Side-chain substitutions in a minibinder against FliW

The target is FliW, a bacterial flagellar assembly factor. Its site combines hydrophobic side chains from strands, short helices and loops with a number of polar and charged loop residues.

Target sequence: MKINTLQFGKLEYDENQIVKFPEGILGFEELKEYLLIKTDNELFYWLTSVDNPNVAFPLIGIRLIDSEFLEKPDSEAFGIVKLDKDPLNITVNLKAPVYINQEIKEGFQTVLDEDKYPVSYQLFKED

Starting design, a minibinder of 63 residues: MYTLEDLEALKQDEDFKKKLLNWAKRVRVKGKTDEETANTLLSIMELMIEYGIDIKEFIEDFN

In silico complex, binder last:
């Protein structure tokens, strides 16, 4: 199977690589099928819609930011990254983590009730 | 506009490495070393290039 992506051009994938989001992602709830593509640096992933490959979310594993972050069984928690030309404006959404179980190829996004986790967590802070 | 190949060449440049490490000392990922922060900055540049964002201004802020 093939799709054209903005980030990688043409990608070939097997149907078994599709990660399903039955409830979708906030703001993009109609898009239910994604590819999780690990970057060469292995710190970030792209979550790329199969149905609309122009929609892609850069992800970072939240435990890289907070090693004590509670994950769900068999699922890794990711924060969506908001890029910016100024590193002090780069943020990670810790309030609405994306959980992915790569064994069963399912994911979901939920909004945490706890005030500890901000929507716009600064990845880099002035020291 | 910078490519991934351009960034690979910059990674080999000693002046670039020195500036990157100095920048990592001023901006910090919580709980990370200066070297880990520098690697995170590099990973962000790769991500920006993949997204289609020119990193020229990002690099120029090192100075």

In the starting complex, the binder's third helix lies across target Phe44, Trp46, Leu83 and Phe124. The preceding binder loop runs beside the target's tail, from Phe124 to Asp127, while the second and fourth helices meet the target around Lys85 and Pro87. All structures and effects on binding here are computed, so they are plausible estimates and not measurements. Each variant is made from, and compared with, the best design so far, called the incumbent.

1. T40Y replaces Thr40, which sits in the binder's third helix and touches target Phe124. So, the T40Y variant versus the starting design: the variant is predicted to bind tighter. The tyrosine keeps that contact and also reaches target Leu43, although binder Tyr51 loses touch with target Leu83. A large ring probably covers this hydrophobic patch better than a short, polar threonine does. T40Y is carried forward.

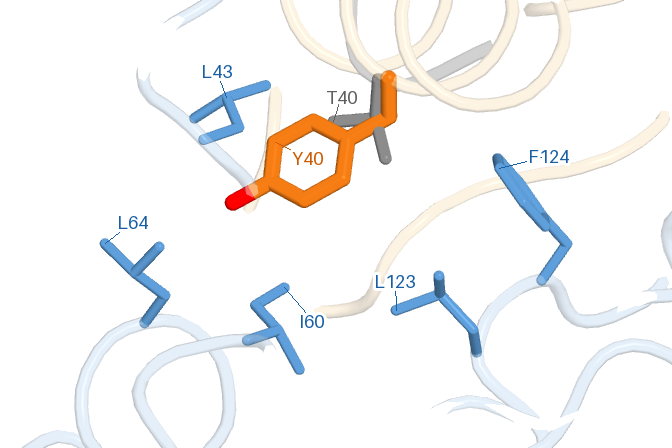
T40Y, with the old side chain in gray, the new one in orange, and target Leu43, Ile60, Leu64, Leu123 and Phe124 in blue. Only one of the repeated predictions is pictured each time, with dashes for its possible hydrogen bonds; a bond that most other predictions lack is treated as absent in the text.

2. Y40H puts histidine in place of the new tyrosine, which rests against target Leu43 and Phe124. With Y40H, predicted binding weakens sharply. Histidine touches the same residues; elsewhere, binder Tyr51 regains target Leu83 and binder Lys32 loses a hydrogen bond to the backbone of target Leu64. The smaller, more polar ring is probably costly to bury among hydrophobic side chains. Tyr40 stays.

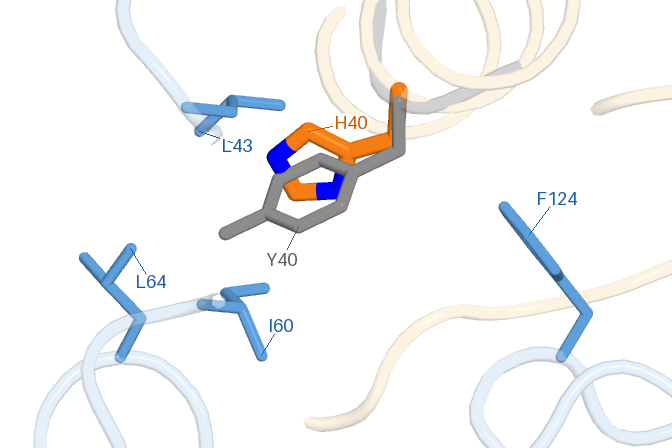
Y40H among target Leu43, Ile60, Leu64 and Phe124.

3. W23Y changes Trp23 in the binder's second helix, where it lies against target Pro87. In the W23Y variant, modelled recognition of the target is better. Tyrosine preserves the proline contact, a common pairing for aromatic rings. Binder Val29 now reaches target Leu123, and binder Met48 and Ile53 reach target Lys85, suggesting that the smaller ring lets other parts of the interface settle closer. W23Y joins T40Y in the incumbent.

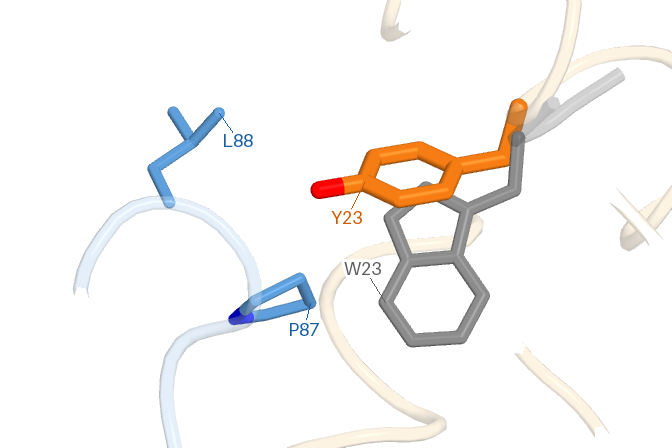
W23Y beside target Pro87 and Leu88.

4. R26N alters Arg26 at the end of the binder's second helix, whose backbone forms a hydrogen bond with that of target Asp127. Set against the incumbent, the R26N variant is expected to bind about the same. The bond persists, and binder Leu41 gains a contact with target Pro87. A bond between main chains presumably asks little of the side chain. The incumbent keeps Arg26.

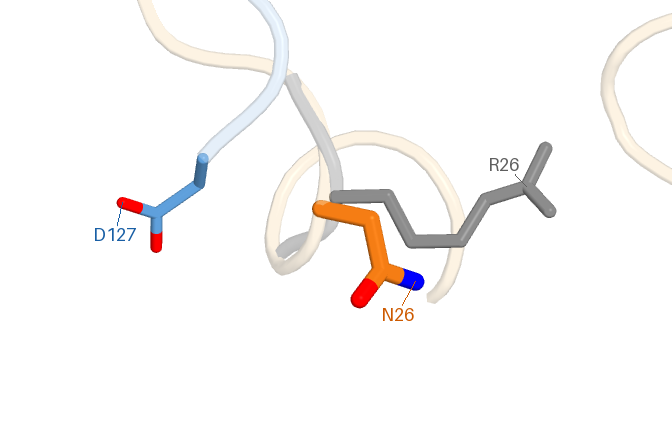
R26N with target Asp127.

5. K32M replaces Lys32, a binder loop residue that donates a hydrogen bond to the backbone of target Leu64. With K32M, computed binding weakens. Methionine only grazes that leucine, and binder Val27 loses contact with target Phe124. Methionine has much of lysine's length but lacks its amino group, so the missing hydrogen bond is the likely cost. Lys32 is retained.

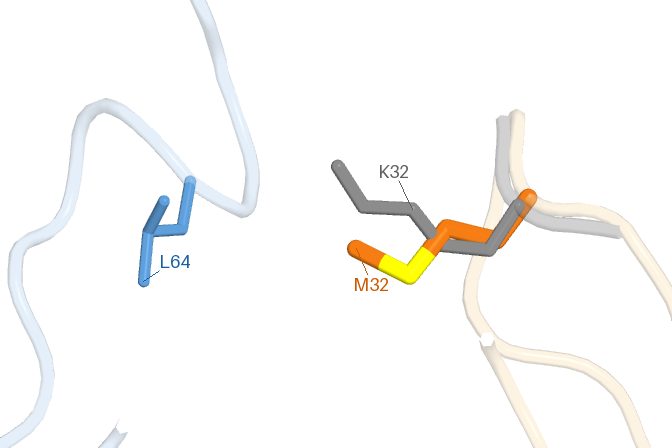
K32M next to target Leu64.

6. V29I enlarges Val29, which nestles against target Leu123 and Phe124 from the same binder loop. In the V29I variant, predicted recognition of the target is poorer. Isoleucine keeps both partners, but contacts shift elsewhere: binder Tyr40 and Ser43 gain target Phe44 and Leu43, respectively, while binder Ile44 and Asp61 lose target Leu83 and Pro87. The extra carbon may disturb a close fit and change how the binder sits. Val29 stays.

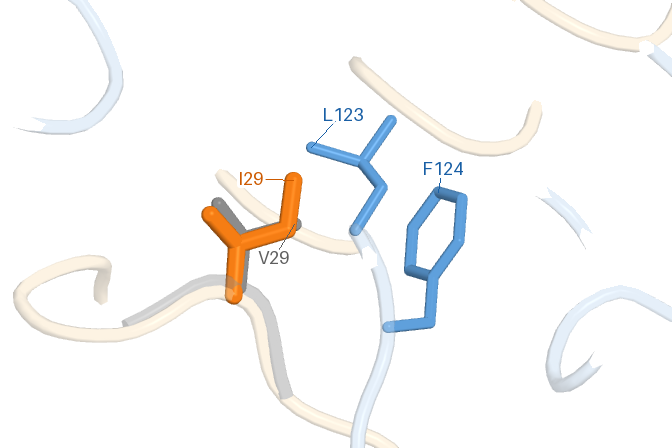
V29I against target Leu123 and Phe124.

7. K30I substitutes Lys30 of the binder loop, which makes only glancing contact with target Tyr121. So, the K30I variant versus the incumbent: they are predicted to bind about equally. Isoleucine leans on target Lys125, but contact with a flexible, charged residue probably buries too little hydrophobic surface to matter. The substitution is not carried forward.

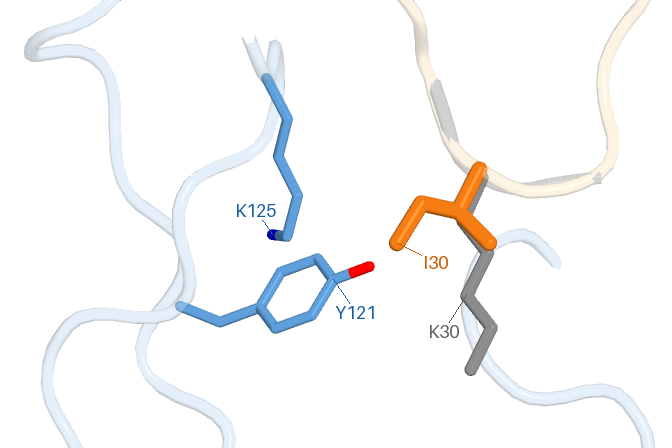
K30I near target Tyr121 and Lys125.

8. V29E introduces an acid at binder Val29, the neighbour of target Leu123 and Phe124. With V29E, modelled binding weakens. Glutamate trades those contacts for a hydrogen bond to target Tyr121 and a salt bridge with target Lys125. Binder Arg26 and Arg28 lose their backbone bonds to the target's tail, and Arg28 also loses its salt bridge with target Asp127. A new backbone bond from binder Val27 to target Lys125 and a contact from binder Ile44 to target Leu123 apparently fail to compensate. Valine, which seems to suit this spot in both size and polarity, is kept.

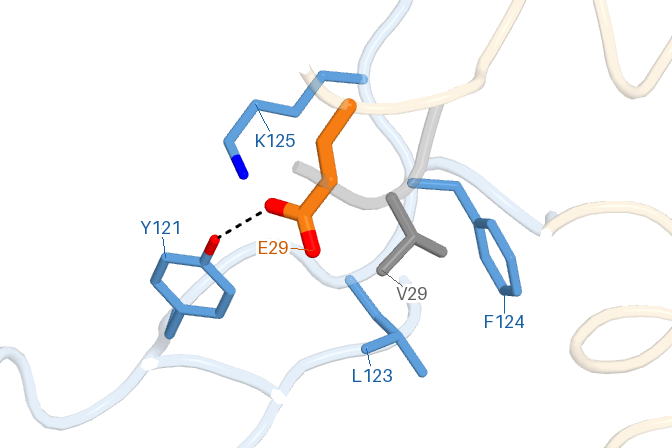
V29E with target Tyr121, Leu123, Phe124 and Lys125.

9. M48I exchanges Met48 of the binder's third helix, in contact with target Leu83 and Lys85, for a branched residue. In the M48I variant, recognition of the target is expected to be poorer. Isoleucine reaches only the leucine. Binder Ile44 and Ile53 both lose target Leu83, though Ile44 gains target Leu123. Methionine's long, flexible chain probably fits this cluster better than one that branches near the backbone. Met48 remains.

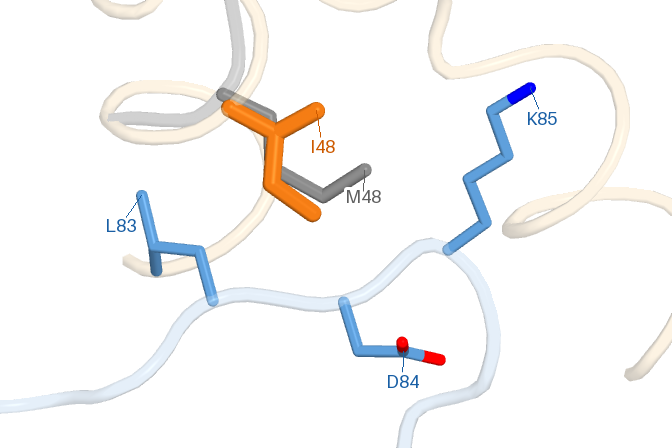
M48I beside target Leu83, Asp84 and Lys85.

10. K25R changes Lys25 in the binder's second helix, which merely brushes target Asp127. Compared with the incumbent, the K25R variant is computed to bind about the same. Arginine finds no lasting partner on the target, as might be expected when one positive charge replaces another at the interface's edge. The incumbent is unchanged.

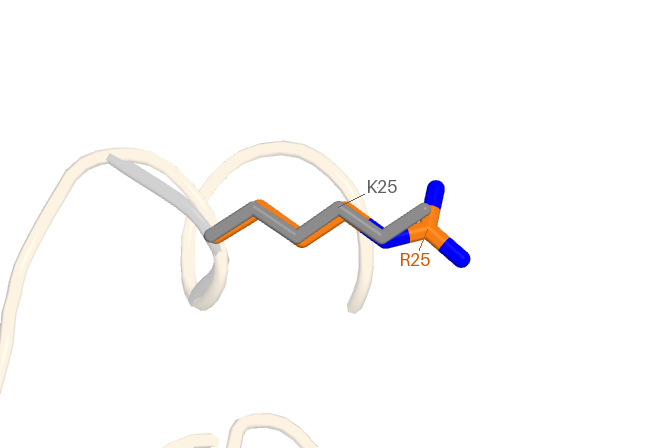
K25R, with no target residue near enough to be drawn.

11. Y40F removes the hydroxyl from binder Tyr40, whose ring meets target Leu43 and Phe124. With Y40F, predicted binding holds steady. Phenylalanine keeps both contacts; binder Ser43 and Ile44 gain target Leu43 and Leu123, respectively, and binder Asp61 loses target Pro87. Together with the threonine and histidine results, this suggests that the position needs a large hydrophobic ring and that the hydroxyl is dispensable. The incumbent keeps Tyr40.

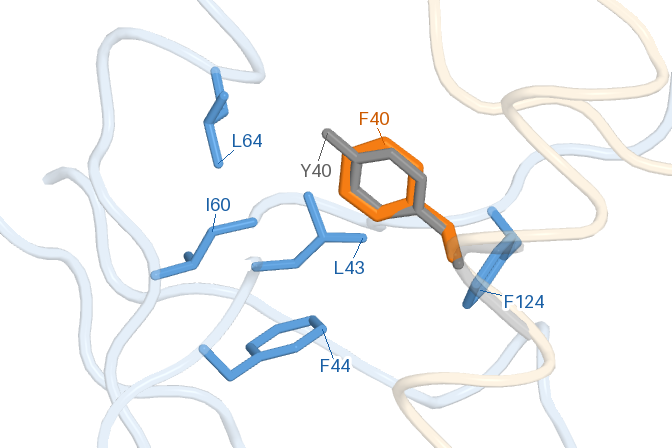
Y40F among target Leu43, Phe44, Ile60, Leu64 and Phe124.

12. N39F places a ring at Asn39 in the binder's third helix, where the asparagine scarcely reaches target Leu43. In the N39F variant, modelled recognition of the target is essentially unchanged. Phenylalanine does lie against target Asn41 and Leu43, but perhaps remains too exposed at this partly polar rim to add much. Asn39 stays.

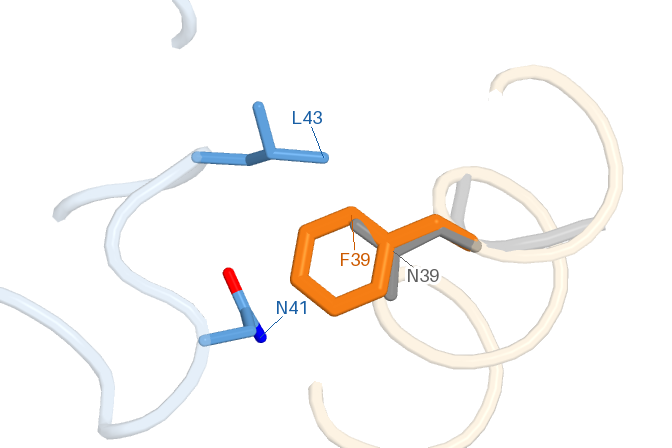
N39F near target Asn41 and Leu43.

13. L47Y replaces Leu47 of the binder's third helix, which sits among target Phe44, Trp46 and Leu83. So, the L47Y variant versus the incumbent: the variant is predicted to bind far more weakly. Tyrosine keeps those neighbours, adds target Thr39, Tyr45 and Pro58, and forms hydrogen bonds to the backbone of target Tyr45 and Leu59. Binder Met48 loses target Leu83. The contacts alone do not explain so large a loss; the ring may crowd a pocket that leucine fills comfortably. Leu47 is retained.

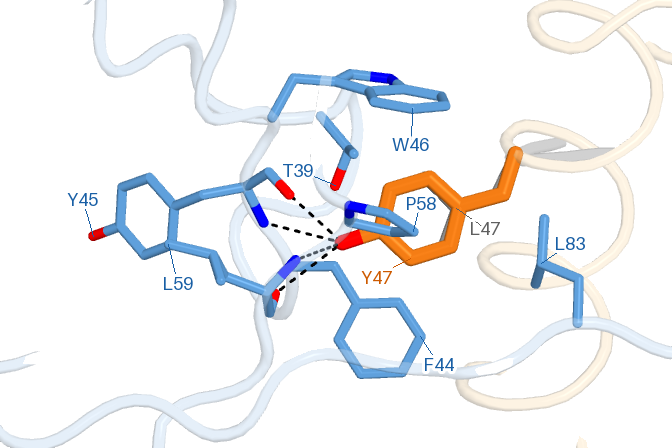
L47Y among target Thr39, Phe44, Tyr45, Trp46, Pro58, Leu59 and Leu83.

14. E50I changes Glu50, late in the binder's third helix, which touches target Phe8 and Trp46 and forms a hydrogen bond with the latter. With E50I, computed binding stays about level. Isoleucine gives up the bond, keeps both aromatic neighbours and adds target Gln7. Hydrophobic contact may roughly offset the lost polar interaction. Glu50 remains.

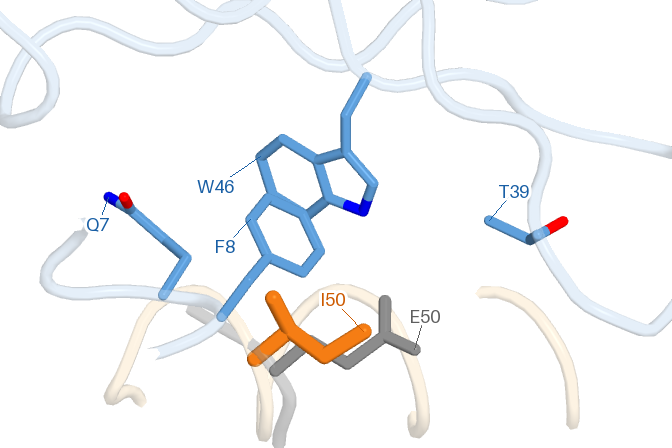
E50I with target Gln7, Phe8, Thr39 and Trp46.

15. V27L lengthens Val27, a binder loop residue resting on target Leu88 and Phe124. In the V27L variant, predicted recognition of the target is intact. Leucine only skims these residues and their neighbours. Binder Val29, Phe58 and Asp61 shed contacts, while binder Tyr40 gains target Leu123 and binder Leu41 gains target Pro87. The contacts do not clearly explain the tie, though the gains may balance the losses. Val27 stays.

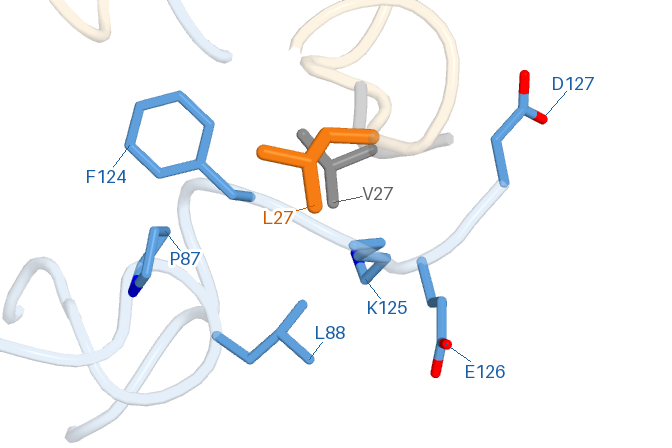
V27L near target Pro87, Leu88 and Phe124 through Asp127.

16. E46D shortens Glu46 in the binder's third helix, which forms a hydrogen bond with target Asn41 but lies near the like charge of target Asp40. Against the incumbent, the E46D variant is expected to bind about equally well. Aspartate hardly reaches the asparagine, and binder Met48 loses target Lys85. Withdrawing from an attraction and a repulsion together may leave little net effect. Glu46 is kept.

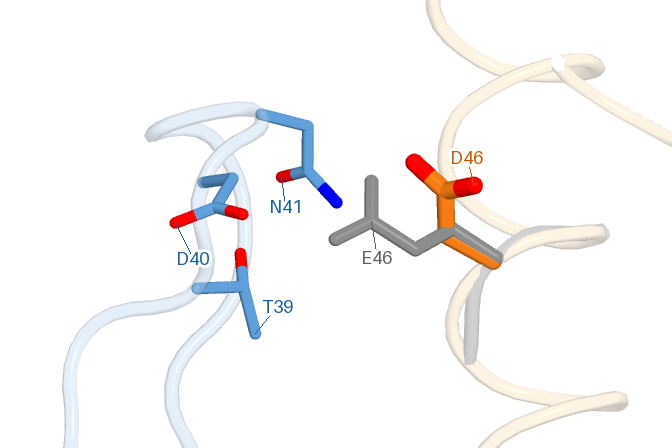
E46D beside target Thr39, Asp40 and Asn41.

17. D61H replaces Asp61 in the binder's fourth helix, which touches target Pro87 and sits close to the negative charge of target Asp86. With D61H, predicted binding improves. Histidine lies against both residues, so the likely benefit is relief of charge repulsion along with added contact. Binder Leu41 also gains target Pro87, although that contact appears with R26N and V27L without a net benefit. D61H is carried forward.

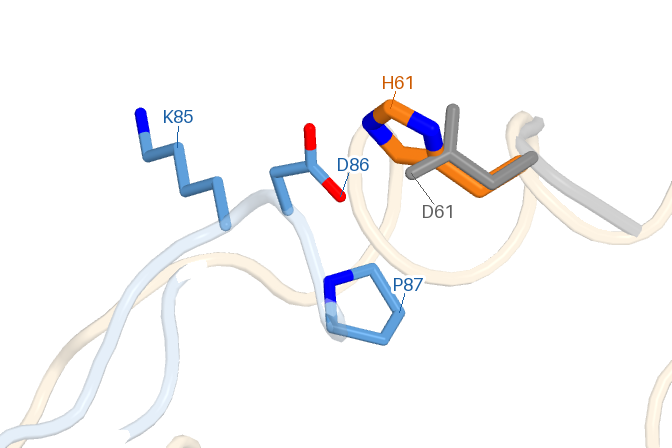
D61H with target Lys85, Asp86 and Pro87.

18. E46S removes the charge of binder Glu46, which in this incumbent forms hydrogen bonds with target Asn41 and the backbone of target Asp40, while still lying near that aspartate's charge. In the E46S variant, modelled recognition of the target is about the same. Serine makes only faint contact with target Asn41. As with E46D, lost bonds and lost repulsion may cancel. The incumbent keeps Glu46.

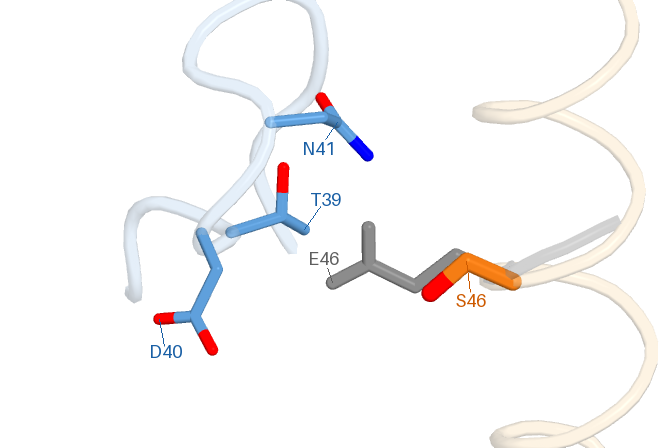
E46S beside target Thr39, Asp40 and Asn41.

The best design of the series combines W23Y, T40Y and D61H. It is predicted to bind far better than the starting design, and its interface is modelled with confidence.

Final sequence: MYTLEDLEALKQDEDFKKKLLNYAKRVRVKGKTDEETANYLLSIMELMIEYGIDIKEFIEHFN

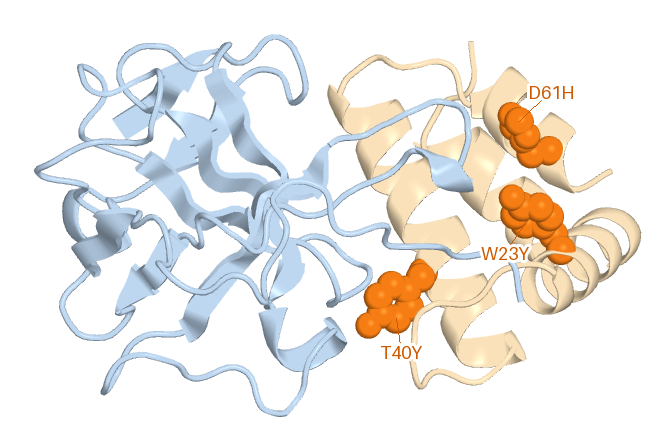
The whole final complex, with the target in pale blue, the binder in pale orange and the side chains changed by W23Y, T40Y and D61H as orange spheres.

Against FliW, the predictions favor a closely fitted hydrophobic face on the binder's third helix. This means tyrosine or phenylalanine at position 40 over target Leu43 and Phe124, leucine at 47 among target Phe44, Trp46 and Leu83, and methionine at 48 beside target Leu83 and Lys85. Binder Leu41, Ile44 and Phe58 extend this surface, although no variant tests them. Around target Pro87, tyrosine is preferred to tryptophan at binder position 23, and histidine to aspartate at 61. The binder loop does best with valine at 29, a hydrogen-bonding lysine at 32 and its backbone paired with the target's tail. Binder positions 25, 26, 27, 30, 39, 46 and 50 accept the substitutions tried without clear gain.

The predictions disfavor a smaller, polar residue at binder position 40, tyrosine's bulk at 47, early branching at 48, extra size or a negative charge at 29, loss of the hydrogen bond donor at 32, and an acid at 61 facing target Asp86. They reward side chains that match the size and polarity of their surroundings more than side chains that simply touch more of the target.